Interviewer: The target is the phosphocarrier protein HPr from Synechococcales: MTLTRTVRLSADNGLHARPAVRVTQLVRSFCCAVEISLDAAGPWIDAGSIVKLMAGRLLPGSLVHLRATGTDAEAALTALVSLLGDGPSEGESPSNASGH

The starting minibinder is: SKLLRKLLSMAKNLVASLGLKKGIAKKIISEAEKKAKKLEKETDKSKIPNEFAFLVHLVADKLVDMTPEQDRKLDAFVYEIVREWRKLQ

The predicted pose of the binder on its target:
Amino acid sequence: MTLTRTVRLSADNGLHARPAVRVTQLVRSFCCAVEISLDAAGPWIDAGSIVKLMAGRLLPGSLVHLRATGTDAEAALTALVSLLGDGPSEGESPSNASGH
Amino acid sequence: SKLLRKLLSMAKNLVASLGLKKGIAKKIISEAEKKAKKLEKETDKSKIPNEFAFLVHLVADKLVDMTPEQDRKLDAFVYEIVREWRKLQ
Repeated sequence: MTLTRTVRLSADNGLHARPAVRVTQLVRSFCCAVEISLDAAGPWIDAGSIVKLMAGRLLPGSLVHLRATGTDAEAALTALVSLLGDGPSEGESPSNASGH
Repeated sequence: SKLLRKLLSMAKNLVASLGLKKGIAKKIISEAEKKAKKLEKETDKSKIPNEFAFLVHLVADKLVDMTPEQDRKLDAFVYEIVREWRKLQ
């Protein structure tokens, strides 16, 4: 089963160097394949490859699409959204309430 | 292999430049050596950049109040791993 989420990369943390390493390592800890894209139609980048991830020019503040396939897909996406940004409320969620 | 020896040398230089306690530095270098030894047997060489890049997480966990200079050195290590890998493609 393939699951998809969106998240806005924080203004401080593009997917350069160490943030990219954290993403790659996190993905490896789950039983799923994870891909990332700047566009819902692709192209999709393997988030499990530091070489490919760093080539993607995923700049701070970018809205990115995540997709995950496998047993752990939901858990992986939840962890990645938390790692990459302020969570779904910053990634065009229905609720952007400051009160929670 | 020549790539693994280069990456291991880069890891040792990084650790030496960060001012870590000697016991911690030795432990990190030991982990890097074990990783290189395992990777000599690896048939899928595309895993090598990932495995060496993961060392920055281990190193970062041991830095208290990381300075901007230390921060840049950790980032540079990741970029250098990718650069060395690309030379062989």

Designer: Every structure and outcome here is a computational prediction, and none is a laboratory measurement.

Interviewer: The first mutant is P49→R, in binder helix 3, where proline rests against target V51. What happens?

Designer: Predicted affinity falls sharply, and the model finds no convincing placement for the binder. A long, charged arginine is probably a poor substitute for a compact ring beside valine.

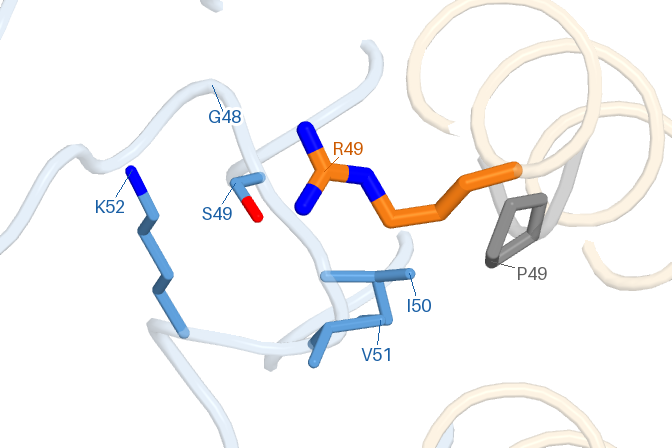
P49→R near target I50, V51 and K52, with the old side chain gray, the new one orange and target residues blue. Only one of the repeated predictions is pictured each time, with dashes for its possible hydrogen bonds; the discussion ignores those that don't recur across predictions.

Interviewer: What about D65→N, at a loop position with no lasting target contact?

Designer: Predicted affinity rises, and this becomes the incumbent. The asparagine makes no lasting contact either, but binder R86 gains a hydrogen bond to the backbone of target A55. Any benefit from removing the charge seems indirect.

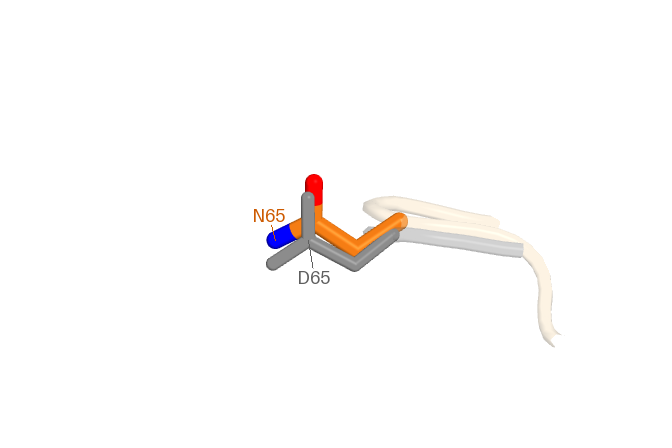
D65→N, with no target residue near enough to draw.

Interviewer: On that incumbent, D75→P changes helix 4. The aspartate touches target A17 and hydrogen-bonds to its backbone.

Designer: There is a steep fall in predicted affinity, with no reliable pose. Proline's side chain cannot make that bond, and it likely distorts the helix too.

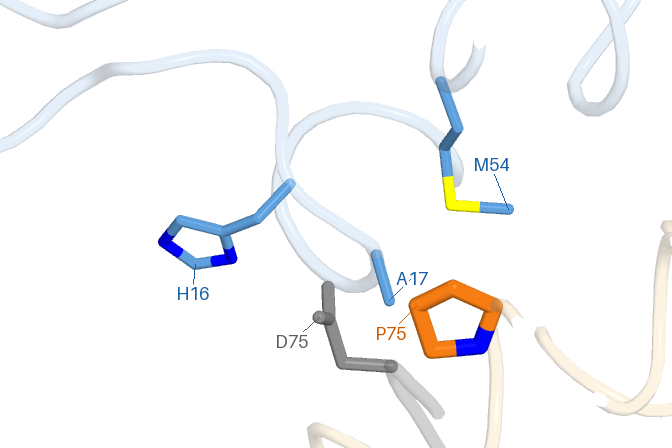
D75→P beside target H16, A17 and M54.

Interviewer: Further along helix 4, Y79 lies against target M54 and R57. How does Y79→E fare?

Designer: Predicted affinity falls. Glutamate only grazes target M54 and does not pair with the arginine. Its charge may be unwelcome beside the nonpolar methionine.

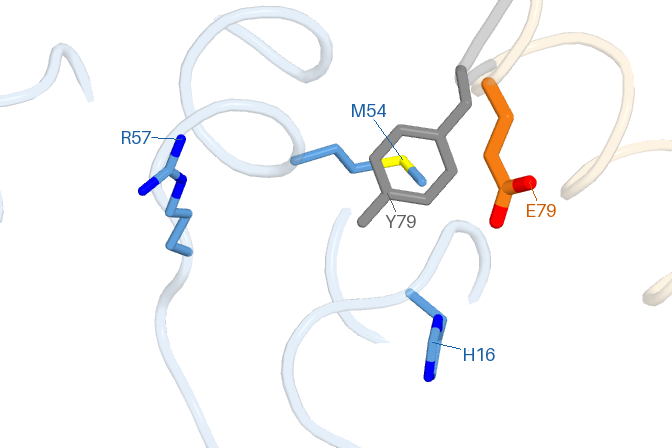
Y79→E with target H16, M54 and R57.

Interviewer: N50→W replaces a helix 3 residue that hydrogen-bonds to target S49.

Designer: Predicted affinity falls a long way, and the complex has no dependable arrangement. Tryptophan presumably gives up that bond and crowds a spot suited to a small polar group.

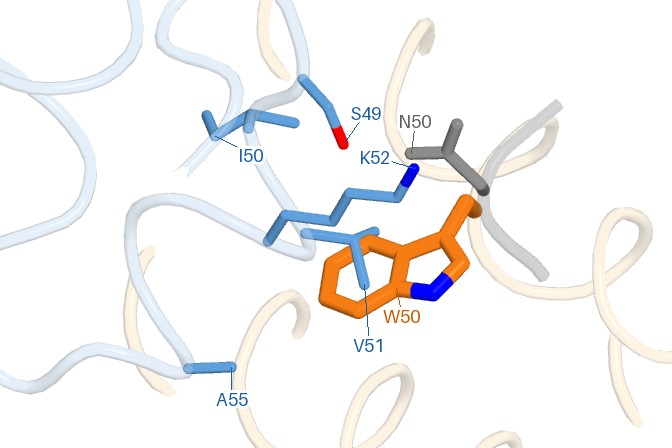
N50→W near target S49, I50, V51 and K52.

Interviewer: A53, also in helix 3, just brushes target I50 and V51. And A53→I?

Designer: It brings a large fall in predicted affinity, without a credible pose. Light contact need not mean spare room, and the branched side chain may push the helix away.

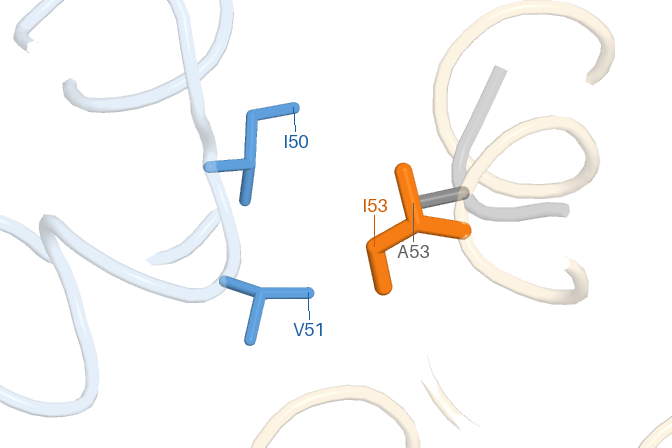
A53→I facing target I50 and V51.

Interviewer: A53→L puts leucine in place of that same lightly touching alanine.

Designer: Again predicted affinity falls heavily and the placement is uncertain. Leucine branches further from the backbone than isoleucine, so their shared bulk is the likelier problem.

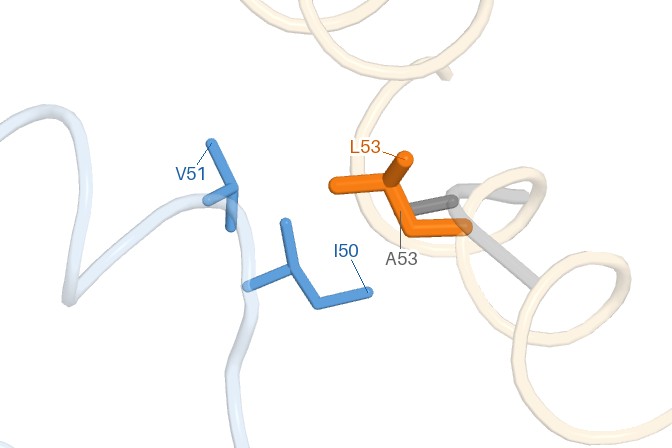
A53→L facing target I50 and V51.

Interviewer: In helix 3, D61 hydrogen-bonds to target Q25. What does D61→N do?

Designer: It makes predicted affinity fall. Asparagine holds no consistent contact, and binder A60 leaves target V21. The amide apparently cannot reproduce aspartate's bond in this arrangement.

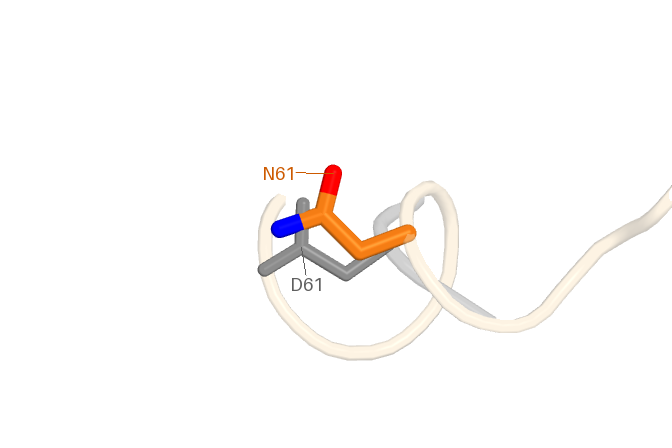
D61→N, with no target residue within drawing range.

Interviewer: Y79→N returns to the tyrosine resting on target M54 and R57.

Designer: Predicted affinity holds about level, so the incumbent stays. Asparagine hardly reaches target M54, suggesting that the ring is dispensable and that glutamate's cost came from its charge.

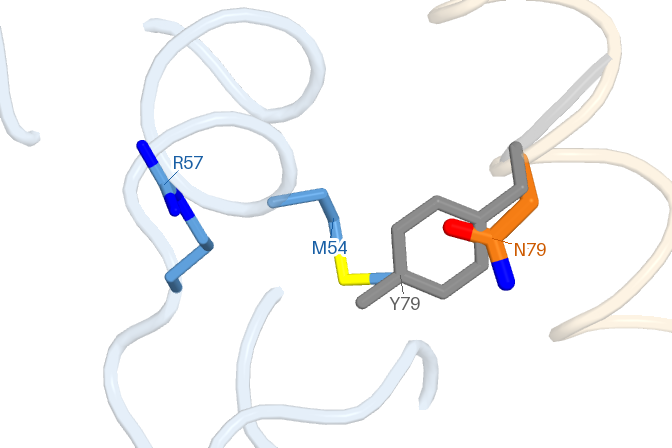
Y79→N beside target M54 and R57.

Interviewer: H57→V edits helix 3, where histidine touches target V21 and hydrogen-bonds to target T24.

Designer: Predicted affinity rises strongly, making this the new incumbent. Valine nestles against target A17, V21 and I50, a nonpolar patch that plausibly suits it better than a larger, polar ring.

Other contacts rearrange. Binder N50 bonds to the backbone of target V51, binder E51 forms a salt bridge with target R28, and binder F54 reaches target V21. Binder V56, A60 and V82 lose contacts, so the gain may reflect a better overall seating.

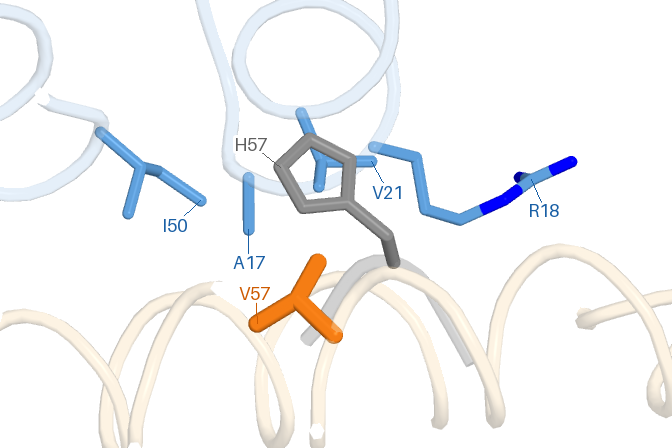
H57→V among target A17, R18, V21 and I50.

Interviewer: With V57 carried forward, consider F54→K. This helix 3 ring spreads over target V21, T24, Q25 and R28.

Designer: Predicted affinity falls. Lysine puts a positive charge near target R28, and the binder's E51 salt bridge to it disappears, as do contacts made by binder N50 and L58. Repulsion and lost packing probably both contribute.

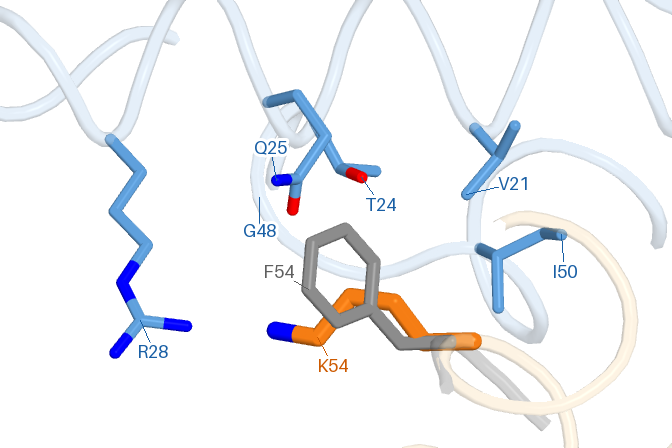
F54→K with target V21, T24, Q25 and R28.

Interviewer: Binder D75 now hydrogen-bonds to target H16 and the A17 backbone, and touches target M54. What of D75→E?

Designer: The fall in predicted affinity is severe, and no trustworthy pose emerges. The charge is unchanged, so the extra carbon likely carries the acid group past its partners.

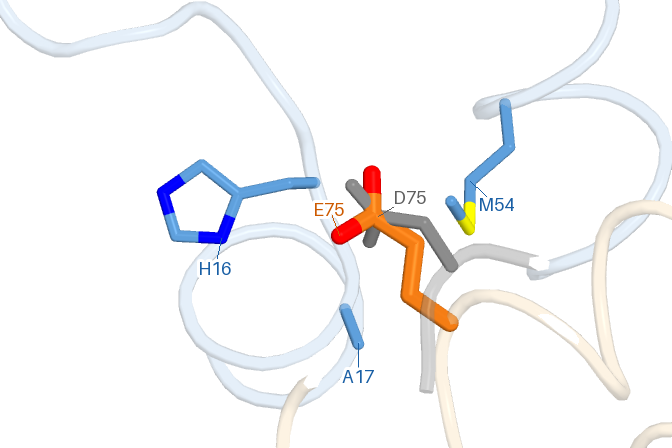
D75→E beside target H16, A17 and M54.

Interviewer: Binder D61 now sits against target V21 and forms salt bridges with target R18 and R22. How about D61→K?

Designer: Predicted affinity falls drastically. Lysine touches target V21 and R22, but the bridges vanish. Binder M66 and L74 also come off target R18, and binder D75 stops packing against target H16. A positive charge among arginines probably unsettles this whole region.

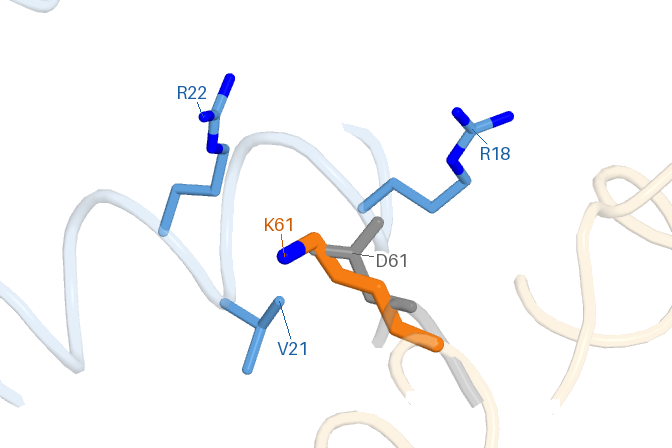
D61→K near target R18, V21 and R22.

Interviewer: D75→H replaces the aspartate bonded to target H16 and A17.

Designer: Here predicted affinity falls. Histidine still rests on target H16 and M54, but the hydrogen bonds are gone. The ring seems too large to align with those partners.

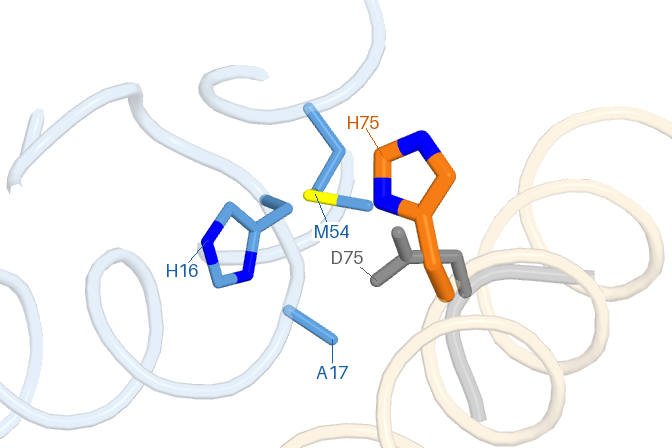
D75→H beside target H16, A17 and M54.

Interviewer: And D61→I, at the aspartate bridging target R18 and R22?

Designer: Predicted affinity is essentially unchanged, and the incumbent remains. Isoleucine lies against target R18, V21 and R22. Binder V82 gains target A55, while binder L74 loses target R18. Nonpolar packing may make up for the salt bridges, something the polar asparagine did not offer in the earlier design.

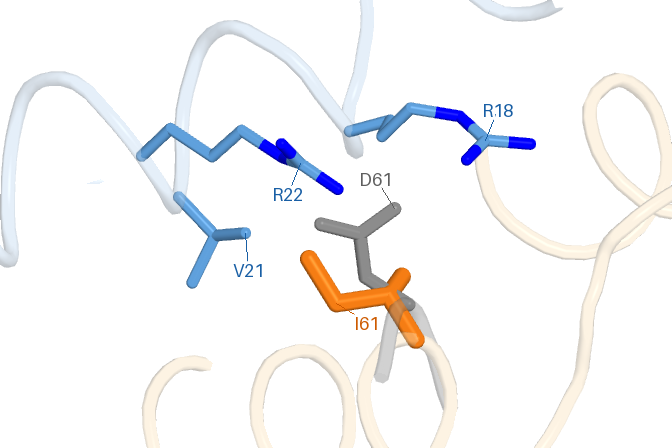
D61→I near target R18, V21 and R22.

Interviewer: M66→P changes a loop residue that leans on target R18.

Designer: Predicted affinity falls markedly. Proline scarcely meets the arginine, and the binder shifts. Binder P49 and A53 pick up contacts, but binder N50 trades its bonds to target S49 and V51 for one to the target G48 backbone. Methionine's reach and a flexible loop may both matter.

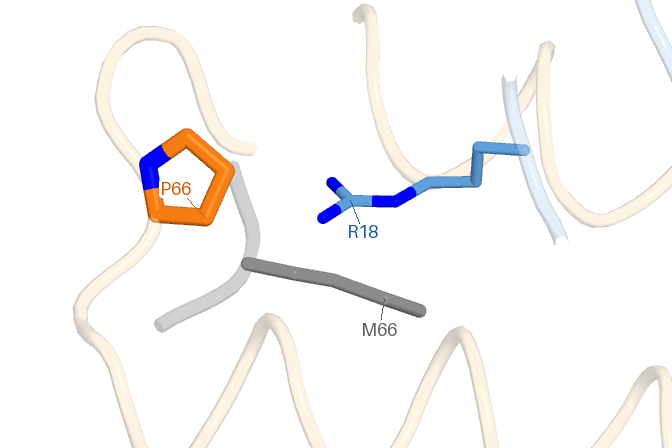
M66→P next to target R18.

Interviewer: What happens with D75→S, again replacing the partner of target H16 and A17?

Designer: Predicted affinity stays about the same, leaving the incumbent in place. Serine keeps only the bond to the target A17 backbone. Binder V82 gains target A55, and binder D71 loses its salt bridge with target R18. A short side chain able to make that backbone bond seems more important than charge.

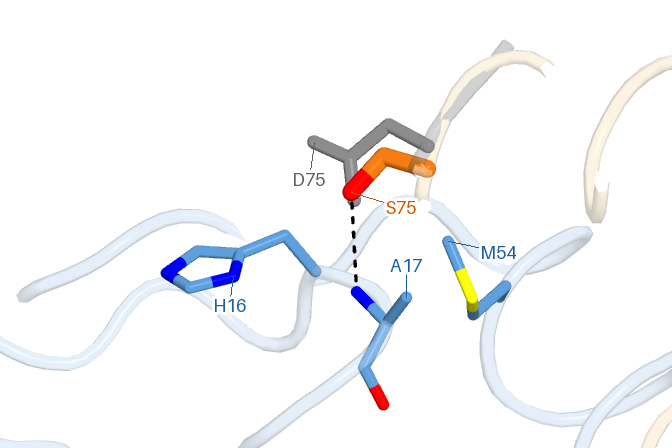
D75→S beside target H16, A17 and M54.

Interviewer: F54→L swaps out the ring covering target V21, T24, Q25 and R28.

Designer: The result is a fall in predicted affinity. Leucine touches all those residues and target I50 besides, so the contacts alone don't explain it. Perhaps a broad, flat ring fits this surface more closely.

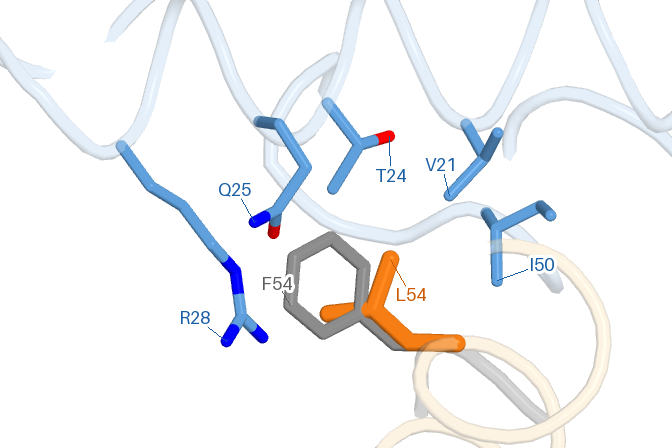
F54→L with target V21, T24, Q25, R28 and I50.

Interviewer: In helix 4, I81 makes only glancing contact with target V51. And I81→Y?

Designer: Predicted affinity falls substantially. Tyrosine finds no stable target contact, and binder D75 loses its hydrogen bond to target H16. The larger ring may disturb how helix 4 sits.

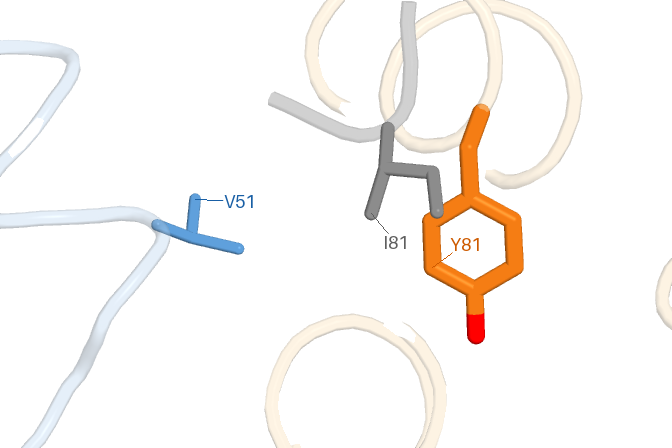
I81→Y near target V51.

Interviewer: Which design comes out best overall?

Designer: The one carrying D65→N and H57→V. Its predicted affinity is far above the starting design's, and its interface is modelled with confidence.

Its sequence is: SKLLRKLLSMAKNLVASLGLKKGIAKKIISEAEKKAKKLEKETDKSKIPNEFAFLVVLVADKLVNMTPEQDRKLDAFVYEIVREWRKLQ

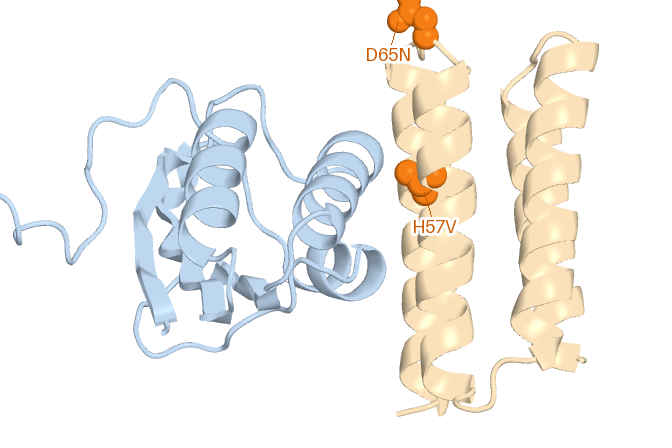
The final complex, with the target pale blue, the binder pale orange and the side chains that differ from the start as orange spheres.

Interviewer: What does this target want from a binder?

Designer: The predictions favor a close-fitting nonpolar center with polar contacts around it. On binder helix 3, that means valine at 57 against target A17, V21 and I50, and phenylalanine at 54 across target V21 to R28. They also favor a small residue at 53 and a compact hydrogen bonder at 50 for the target's S49 to V51 stretch.

The target's arginines meet acids or nonpolar side chains. Binder E51 pairs with target R28, binder D61 and D71 pair with target R18, and binder M66 rests on it. Isoleucine serves about as well as aspartate at 61, and the nearby loop does better with asparagine than aspartate at 65.

On helix 4, position 75 suits aspartate or serine, bonded to the target A17 backbone, while 79 accepts tyrosine or asparagine. Binder V78, V82 and W85 cover target M54 and V51, though none is tested by an edit.

The predictions argue against positive charge at binder positions 49, 54 and 61, glutamate at 79, proline at 66 or 75, and added bulk at 50, 53, 75 or 81.